Researcher: The target is a YXWGXW repeat-containing protein from Bryobacterales: MKRFLALGIFALTLATGVAEARGGGRAMYGPPPPPYERMMRAPSPRHVWVPGHYRWTGNRYRWVRGRWMKPPRGYMRYDPGYWAPAPRRGGYMYFEGRWR

The starting design is an 87-residue minibinder: GLDEVAELIIEIVKDIARRHGVDPEEVERKLRRLDVDEQVNVLQDAVDEYGGDPEHLRKLERLHRRTTDPDAKIILENLIDVFKFNQ

Modelled complex:
Amino acid sequence: MKRFLALGIFALTLATGVAEARGGGRAMYGPPPPPYERMMRAPSPRHVWVPGHYRWTGNRYRWVRGRWMKPPRGYMRYDPGYWAPAPRRGGYMYFEGRWR
Amino acid sequence: GLDEVAELIIEIVKDIARRHGVDPEEVERKLRRLDVDEQVNVLQDAVDEYGGDPEHLRKLERLHRRTTDPDAKIILENLIDVFKFNQ
């Protein structure tokens, strides 16, 4: 029997290169409060901490761990993303973080 | 050094991909285009999603013990922490 298996966020990201794309149903409620997250040791002084965030799997929120990243050339800071009510559509949508 | 860390990350992620029906050769090709920081993030995401295999943890611990590069040691310590959290 071959049933369609829902791909995890990791496998979908690697297969398509699009995180959080084309999930199941839309989030109709907001995420829970963020868990406390210990910031890991920076690998070098050039790294910037990118805090964790929730991702919608199609049927639940899943915490995505924070990570150290080097900014793209010309950037120095990261503004975290956030979940908010979708304007005019109902439900919730994620507003992506941005480098600046 | 960092090259050994990258090679071990690639091997672990390929094993995880194989177990979950993702083409390991495609995964390797994508990983080799990434720097080690991005490769670390991919592995951390995979472990958070699928769990930390003790065999992979042991490989990371062995490399950590013999690595002298301080940047590589920090990366390995962070990965080991992620695996232990996901036991």
């Amino acid at each position: 029997m071959k049933r369609f298996l829902a791909l995890g966020i990791f496998a979908l990201t690697l297969a398509t290169g699009v995180a959080e794309a084309r999930g199941g149903g839309r989030a109709m409620y907001g995420p829970p409060p963020p868990p406390y997250e210990r910031m890991m040791r920076a690998p070098s002084p050039r790294h910037v901490w990118v805090p964790g965030h929730y991702r919608w799997t199609g049927n639940r929120y899943r915490w995505v761990r924070g990570r150290w990243m080097k900014p793209p050339r010309g950037y120095m800071r990261y503004d975290p993303g956030y979940w908010a009510p979708a304007p005019r559509r109902g439900g919730y949508m994620y507003f992506e973080g941005r480098w600046r | 050094g960092l090259d050994e860390v990258a090679e071990l990350i690639i091997e672990i992620v390929k094993d995880i991909a194989r177990r979950h029906g993702v083409d390991p050769e495609e995964v390797e090709r994508k990983l080799r285009r990434l720097d080690v920081d991005e490769q670390v993030n991919v592995l951390q995401d995979a472990v958070d999603e699928y769990g930390g295999d003790p065999e992979h943890l042991r490989k990371l611990e062995r490399l950590h013990r013999r690595t002298t590069d301080p940047d590589a040691k920090i990366i390995l310590e962070n990965l080991i922490d992620v695996f232990k959290f996901n036991q």

How does it sit?

Modeller: Every structure and outcome here is predicted, and none is measured. On binder helix 3, Asp37, Asp45 and Asp48 form salt bridges with target Lys70, Arg67 and Arg65 respectively. Helix 5 lies along the target loop from Met40 to Pro43, while binder Val22 and Val42 meet the target's hydrophobic N-terminal stretch.

Researcher: With that as the reference, what about methionine in place of Gln44 and leucine in place of Ala46? Both are on helix 3, where Gln44 grazes target Met40, Arg65 and Gly66 and Ala46 has no steady contact.

Modeller: The pair is predicted to be beneficial and becomes the reference. Met44 packs against target Met40 and Arg65, and Leu46 against target Phe10. The pose shifts, bringing binder Ile16 and Ala17 onto that ring and Val22 onto target Ala6. Burying more nonpolar surface probably helps, though neither replacement can be credited alone.

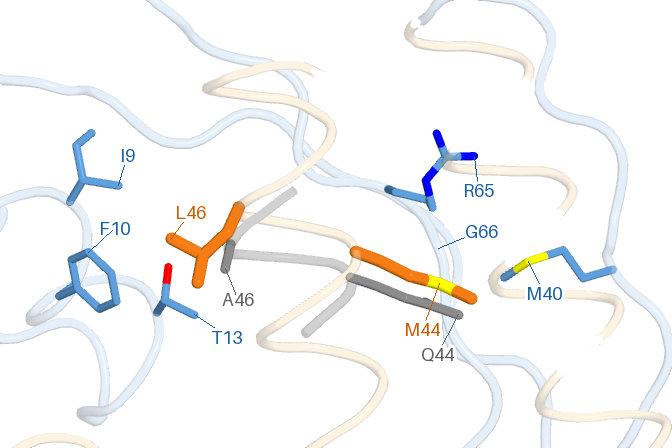
Methionine in place of Gln44 and leucine in place of Ala46, with old side chains gray, new ones orange, and target residues, including Phe10, Met40 and Arg65, blue. Throughout, dashed lines are the polar contacts of just the one model drawn; a bond that most other predictions lack is treated as absent in the text.

Researcher: On helix 5, Ile74 rests against target Arg41 and Pro43. What does alanine in its place do?

Modeller: It is expected to hurt, so isoleucine stays. Alanine keeps Arg41 but loses Pro43, the pose shifts, and binder Val22 leaves target Ala6. A methyl group seems too short to span this loop.

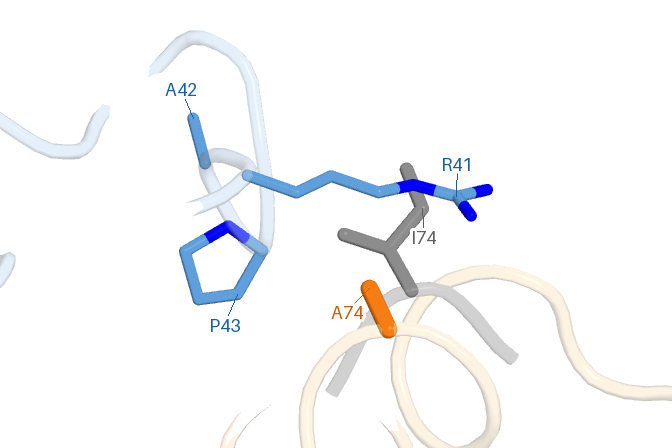
Alanine in place of Ile74, beside target Arg41, Ala42 and Pro43.

Researcher: And lysine in place of Leu2 with glutamine in place of Asp81? Neither original steadily touches the target.

Modeller: This round is predicted to be neutral and is not kept. Lys2 finds no partner and Gln81 only brushes target Met40, so the interface hardly changes.

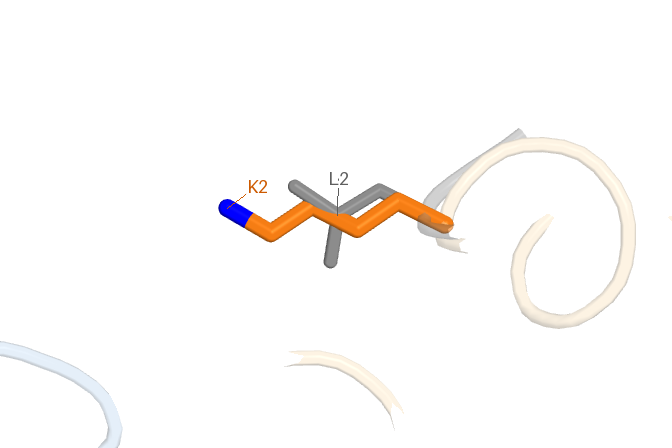
Lysine in place of Leu2, with no target residue close enough to draw.

Researcher: Take alanine in place of Asn41, glutamate in place of Asp48 and valine in place of Glu77. Asn41 lies against target Arg67, while the acids pair with target Arg65 and Arg41 respectively.

Modeller: Together they are predicted to diminish binding sharply, and the reference stands. No reliable pose emerges. Disturbing several arginine partners at once may be the cause, but the blame cannot be divided.

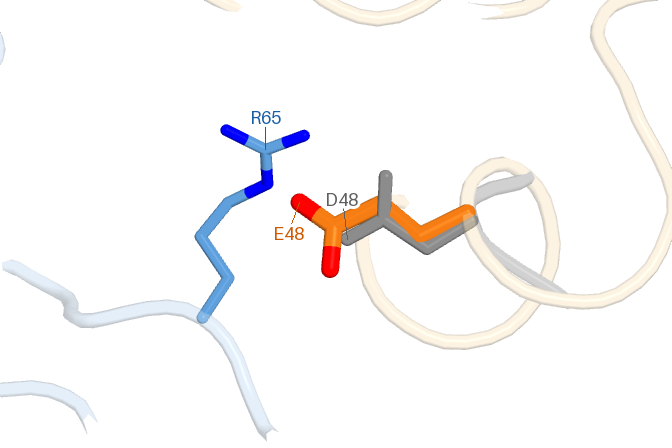
Glutamate in place of Asp48, overlaid on the reference pose near target Arg65.

Researcher: What about aspartate in place of Asn41, asparagine in place of Tyr50 and aspartate in place of Asn78? The originals touch target Arg67, Ile9 and Met40 respectively, and Asn78 also hydrogen-bonds to the target's Arg41 backbone.

Modeller: The set is expected to hurt badly and is dropped. The pose is uncertain, so contacts cannot explain why, but extra acids evidently need not suit an arginine-rich target.

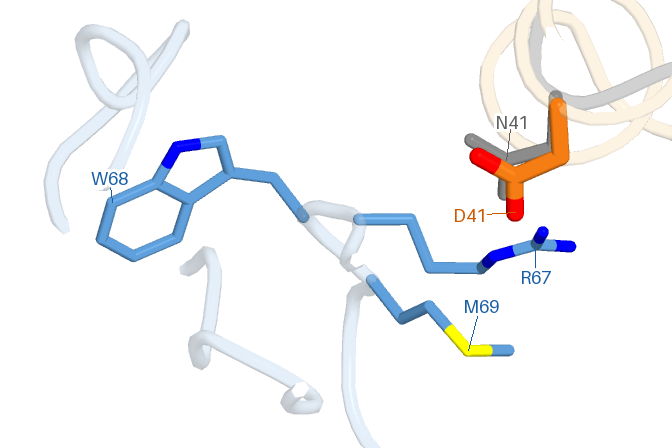
Aspartate in place of Asn41, overlaid on the reference pose near target Arg67, Trp68 and Met69.

Researcher: And tryptophan in place of Asn78 alone, at that contact with target Met40 and Arg41?

Modeller: It is predicted to be strongly deleterious, so asparagine remains. The binder has no dependable placement. A bulky indole probably cannot fit where the small amide reaches the target backbone.

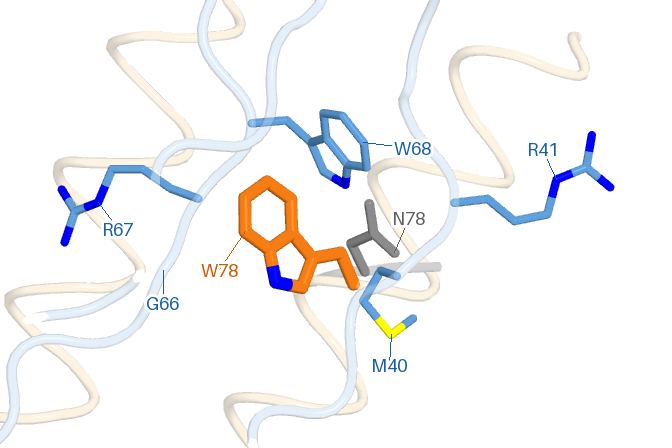
Tryptophan in place of Asn78, near target Met40, Arg41 and Trp68.

Researcher: Near the end of helix 5, Asn86 skims target Arg65. How does tryptophan in its place fare?

Modeller: It is predicted to diminish binding and is set aside. Tryptophan also just skims Arg65, leaving the loss unexplained.

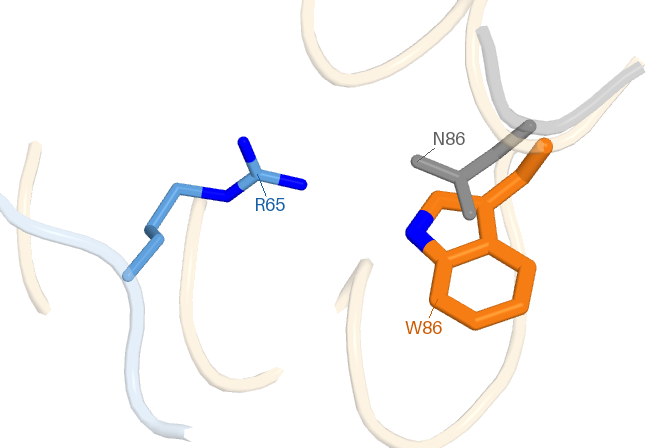
Tryptophan in place of Asn86, near target Arg65.

Researcher: Consider methionine in place of Leu34, threonine in place of Val42 and valine in place of Ile74. Loop residue Leu34 grazes target Leu14, Val42 now meets target Thr13 and Leu14, and Ile74 covers target Arg41 and Pro43.

Modeller: This combination is predicted to boost binding and becomes the reference. Met34 settles against Leu14, the other two preserve their contacts, and binder His20 gains target Ala6. Methionine's longer reach may contribute, though this round does not isolate it.

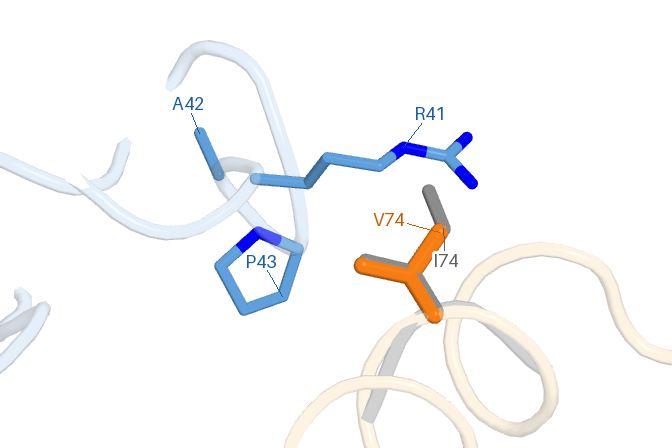
Valine in place of Ile74, beside target Arg41, Ala42 and Pro43.

Researcher: What of glutamine in place of Lys30 and phenylalanine in place of Met44? Lys30, on helix 2, touches target Leu14, and Met44 touches target Met40 and Arg65.

Modeller: The predicted effect is neutral, so the reference holds. Phe44 keeps the same partners, while Gln30 hydrogen-bonds to the target backbone at Leu7 and Ile9. The pose shifts, adding contacts with target Gly8 and Leu12 but shedding some with Phe10 and Ala6. Gains and losses may cancel.

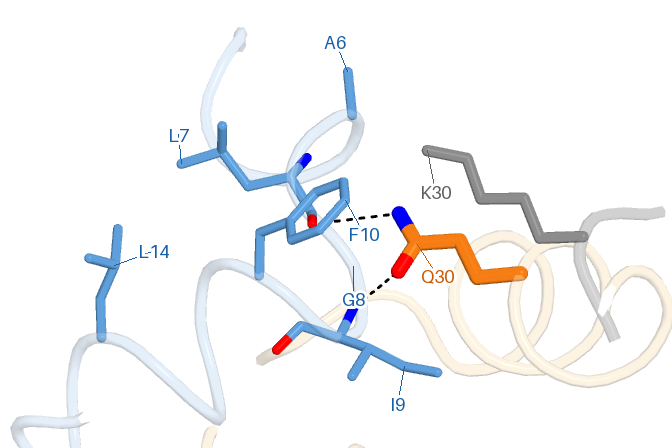
Glutamine in place of Lys30, near target Leu7, Gly8, Ile9 and Leu14.

Researcher: On helix 5, Asp71 lightly touches target Pro43 and Ser44. What happens with glutamate in its place?

Modeller: That is expected to help, and it enters the reference. Glu71 packs against target Pro43, Ser44 and His47 and forms a salt bridge with Lys70. The charge is unchanged, so the extra methylene probably supplies the needed reach.

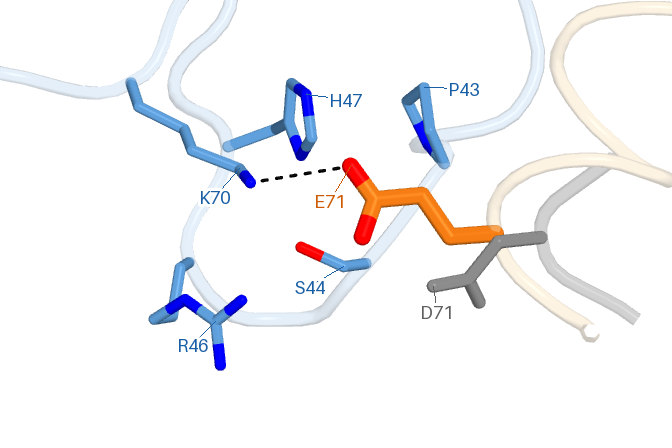
Glutamate in place of Asp71, among target Pro43, Ser44, His47 and Lys70.

Researcher: How about lysine in place of Leu2, alanine in place of Gly52 and glutamate in place of Lys84, all positions without steady target contacts?

Modeller: Little change in binding is predicted, and none is kept. Lys2 approaches the like-charged target Lys70 and binder Leu46 gains target Thr13, but the replacements remain largely outside the interface.

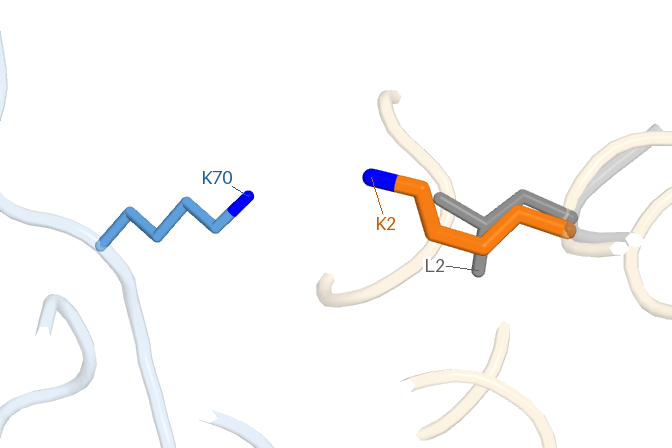
Lysine in place of Leu2, near target Lys70.

Researcher: On helix 3, Tyr50 lies against target Ile9 and Phe10 and hydrogen-bonds to the Ala6 backbone. And phenylalanine in its place?

Modeller: It is predicted to be neutral, so tyrosine stays. The hydrogen bond goes, but the ring packs against target Ala6 and Phe10, suggesting the hydroxyl is dispensable.

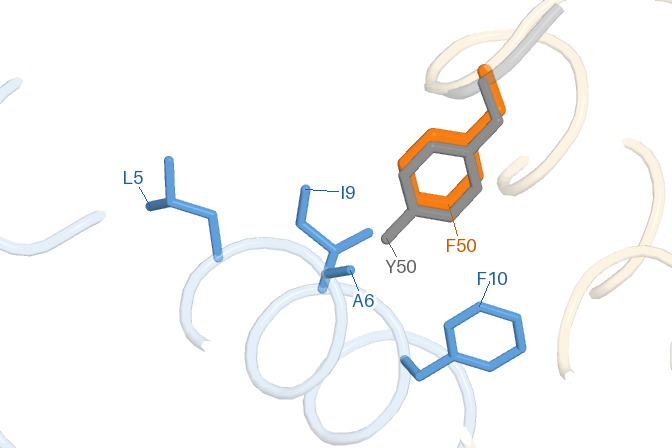
Phenylalanine in place of Tyr50, beside target Ala6, Ile9 and Phe10.

Researcher: Suppose glutamate goes in place of Val22, asparagine in place of Thr42 and leucine in place of Glu49. Val22 touches target Leu7 and Phe10, Thr42 target Thr13, and Glu49 target Ile9.

Modeller: They are expected neither to help nor to hurt, and are left out. Glu22 retains Phe10, Asn42 meets target Thr13 and Leu14, and Leu49 meets target Ile9 and Arg62. Each still packs, which may explain the tolerance.

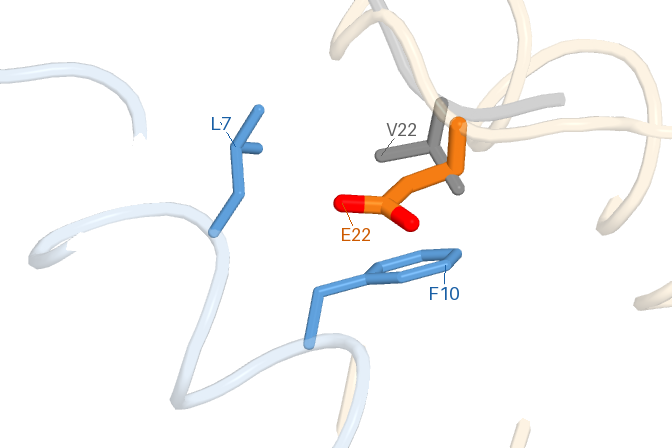
Glutamate in place of Val22, near target Leu7 and Phe10.

Researcher: And glutamate in place of Val13 with valine in place of Met44? Val13, on helix 1, brushes target Phe10, while Met44 spans target Met40 and Arg65.

Modeller: The pair is predicted to be deleterious and is discarded. Glu13 has no steady contact and Val44 loses Met40. Binder Tyr50 and Val82 also leave target Phe10 and Arg65 respectively. Valine may lack the reach of methionine or phenylalanine, though the new charge could also be responsible.

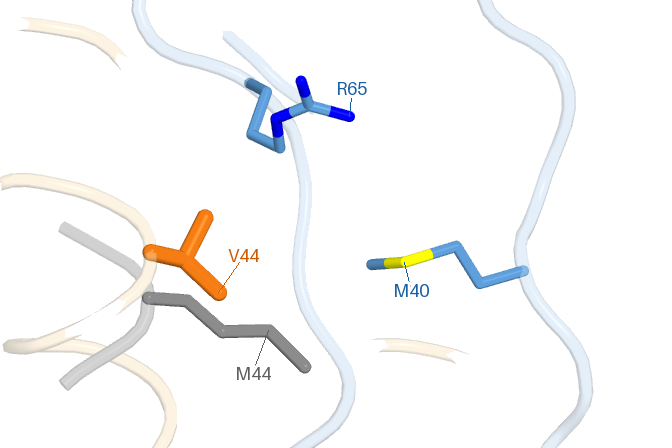
Valine in place of Met44, beside target Met40 and Arg65.

Researcher: What about arginine in place of Lys30, phenylalanine in place of Glu77 and serine in place of Val82? Lys30 and Val82 rest on target Leu14 and Arg65 respectively, and Glu77 pairs with target Arg41.

Modeller: They are predicted to diminish binding greatly, leaving the reference unchanged. Arg30 loses contact, Phe77 trades the salt bridge for packing, and Ser82 hydrogen-bonds to Arg65. Binder Glu49 also leaves target Ile9. Both rounds removing Glu77 fare very poorly, suggesting its charge matters, although neither changes it alone.

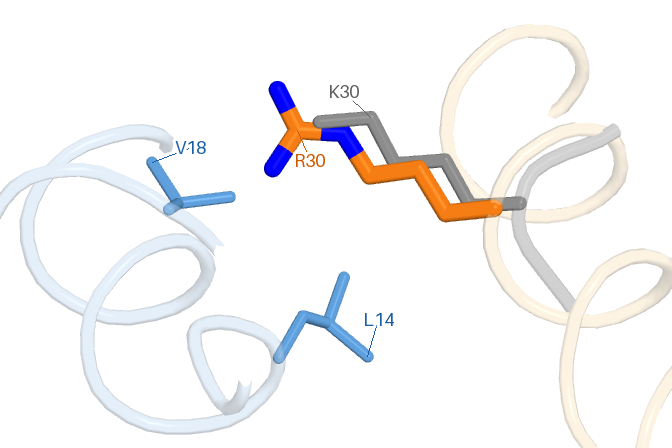
Arginine in place of Lys30, near target Leu14 and Val18.

Researcher: And glycine in place of Val74, which sits against target Arg41 and Pro43?

Modeller: It is expected to hurt, so valine stays. Glycine loses Pro43 and scarcely reaches Arg41. As with alanine, too little bulk is the likely cause, and glycine may also loosen the helix.

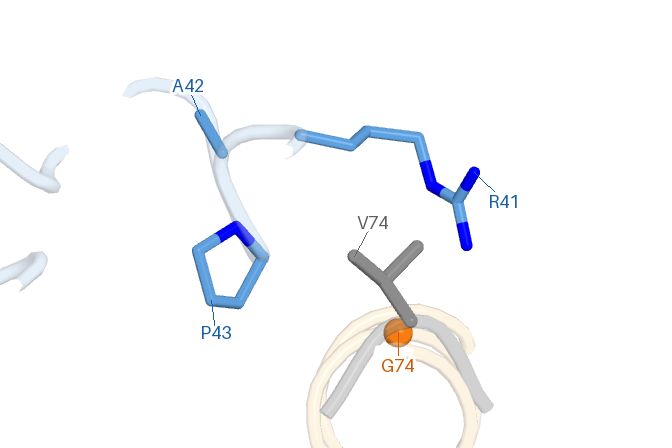
Glycine in place of Val74, beside target Arg41, Ala42 and Pro43.

Researcher: His56, on helix 4, has no steady target contact. What does asparagine in its place do?

Modeller: The replacement is predicted to be neutral and is not adopted. Asparagine likewise stays clear of the target, which probably explains why.

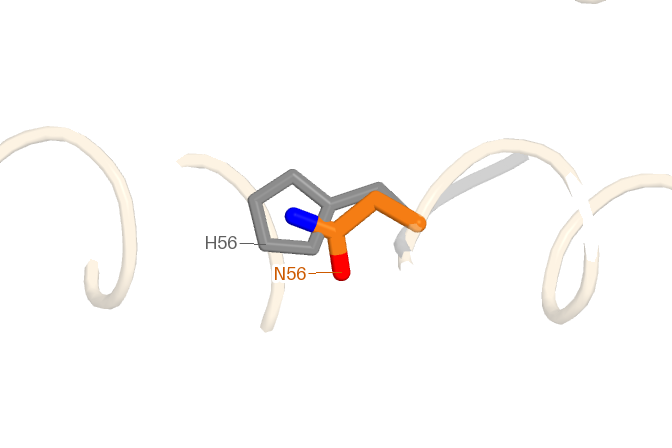
Asparagine in place of His56, with no target residue close enough to draw.

Researcher: Which design is best overall?

Modeller: The current reference: GLDEVAELIIEIVKDIARRHGVDPEEVERKLRRMDVDEQVNTLMDLVDEYGGDPEHLRKLERLHRRTTDPEAKVILENLIDVFKFNQ

It carries Met34, Thr42, Met44, Leu46, Glu71 and Val74. It is predicted to be far better than the start, with a confidently modelled interface.

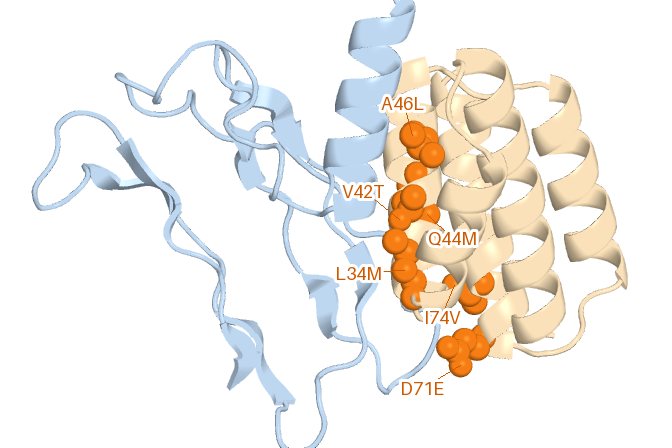
The final complex, with the target pale blue, the binder pale orange and side chains that differ from the start as orange spheres.

Researcher: What does this target want from a binder?

Modeller: The predictions favor broad nonpolar cover for the target's N-terminal helix. Binder Ile16, Ala17, Val22, Val27, Leu46 and an aromatic ring at position 50 surround target Phe10, while Met34 meets target Leu14.

They also favor acids placed to reach the basic residues: binder Asp45, Asp48, Glu71 and Glu77 pair with target Arg67, Arg65, Lys70 and Arg41 respectively, and the evidence is cleanest for glutamate at 71. Along the target loop, they favor methionine or phenylalanine at binder position 44, valine or isoleucine at 74, and asparagine at 78 for its backbone hydrogen bond.

They argue against alanine or glycine at 74, tryptophan at 78 or 86, and combinations that remove Asn41 or Glu77. The replacements tried away from the interface offer no predicted gain.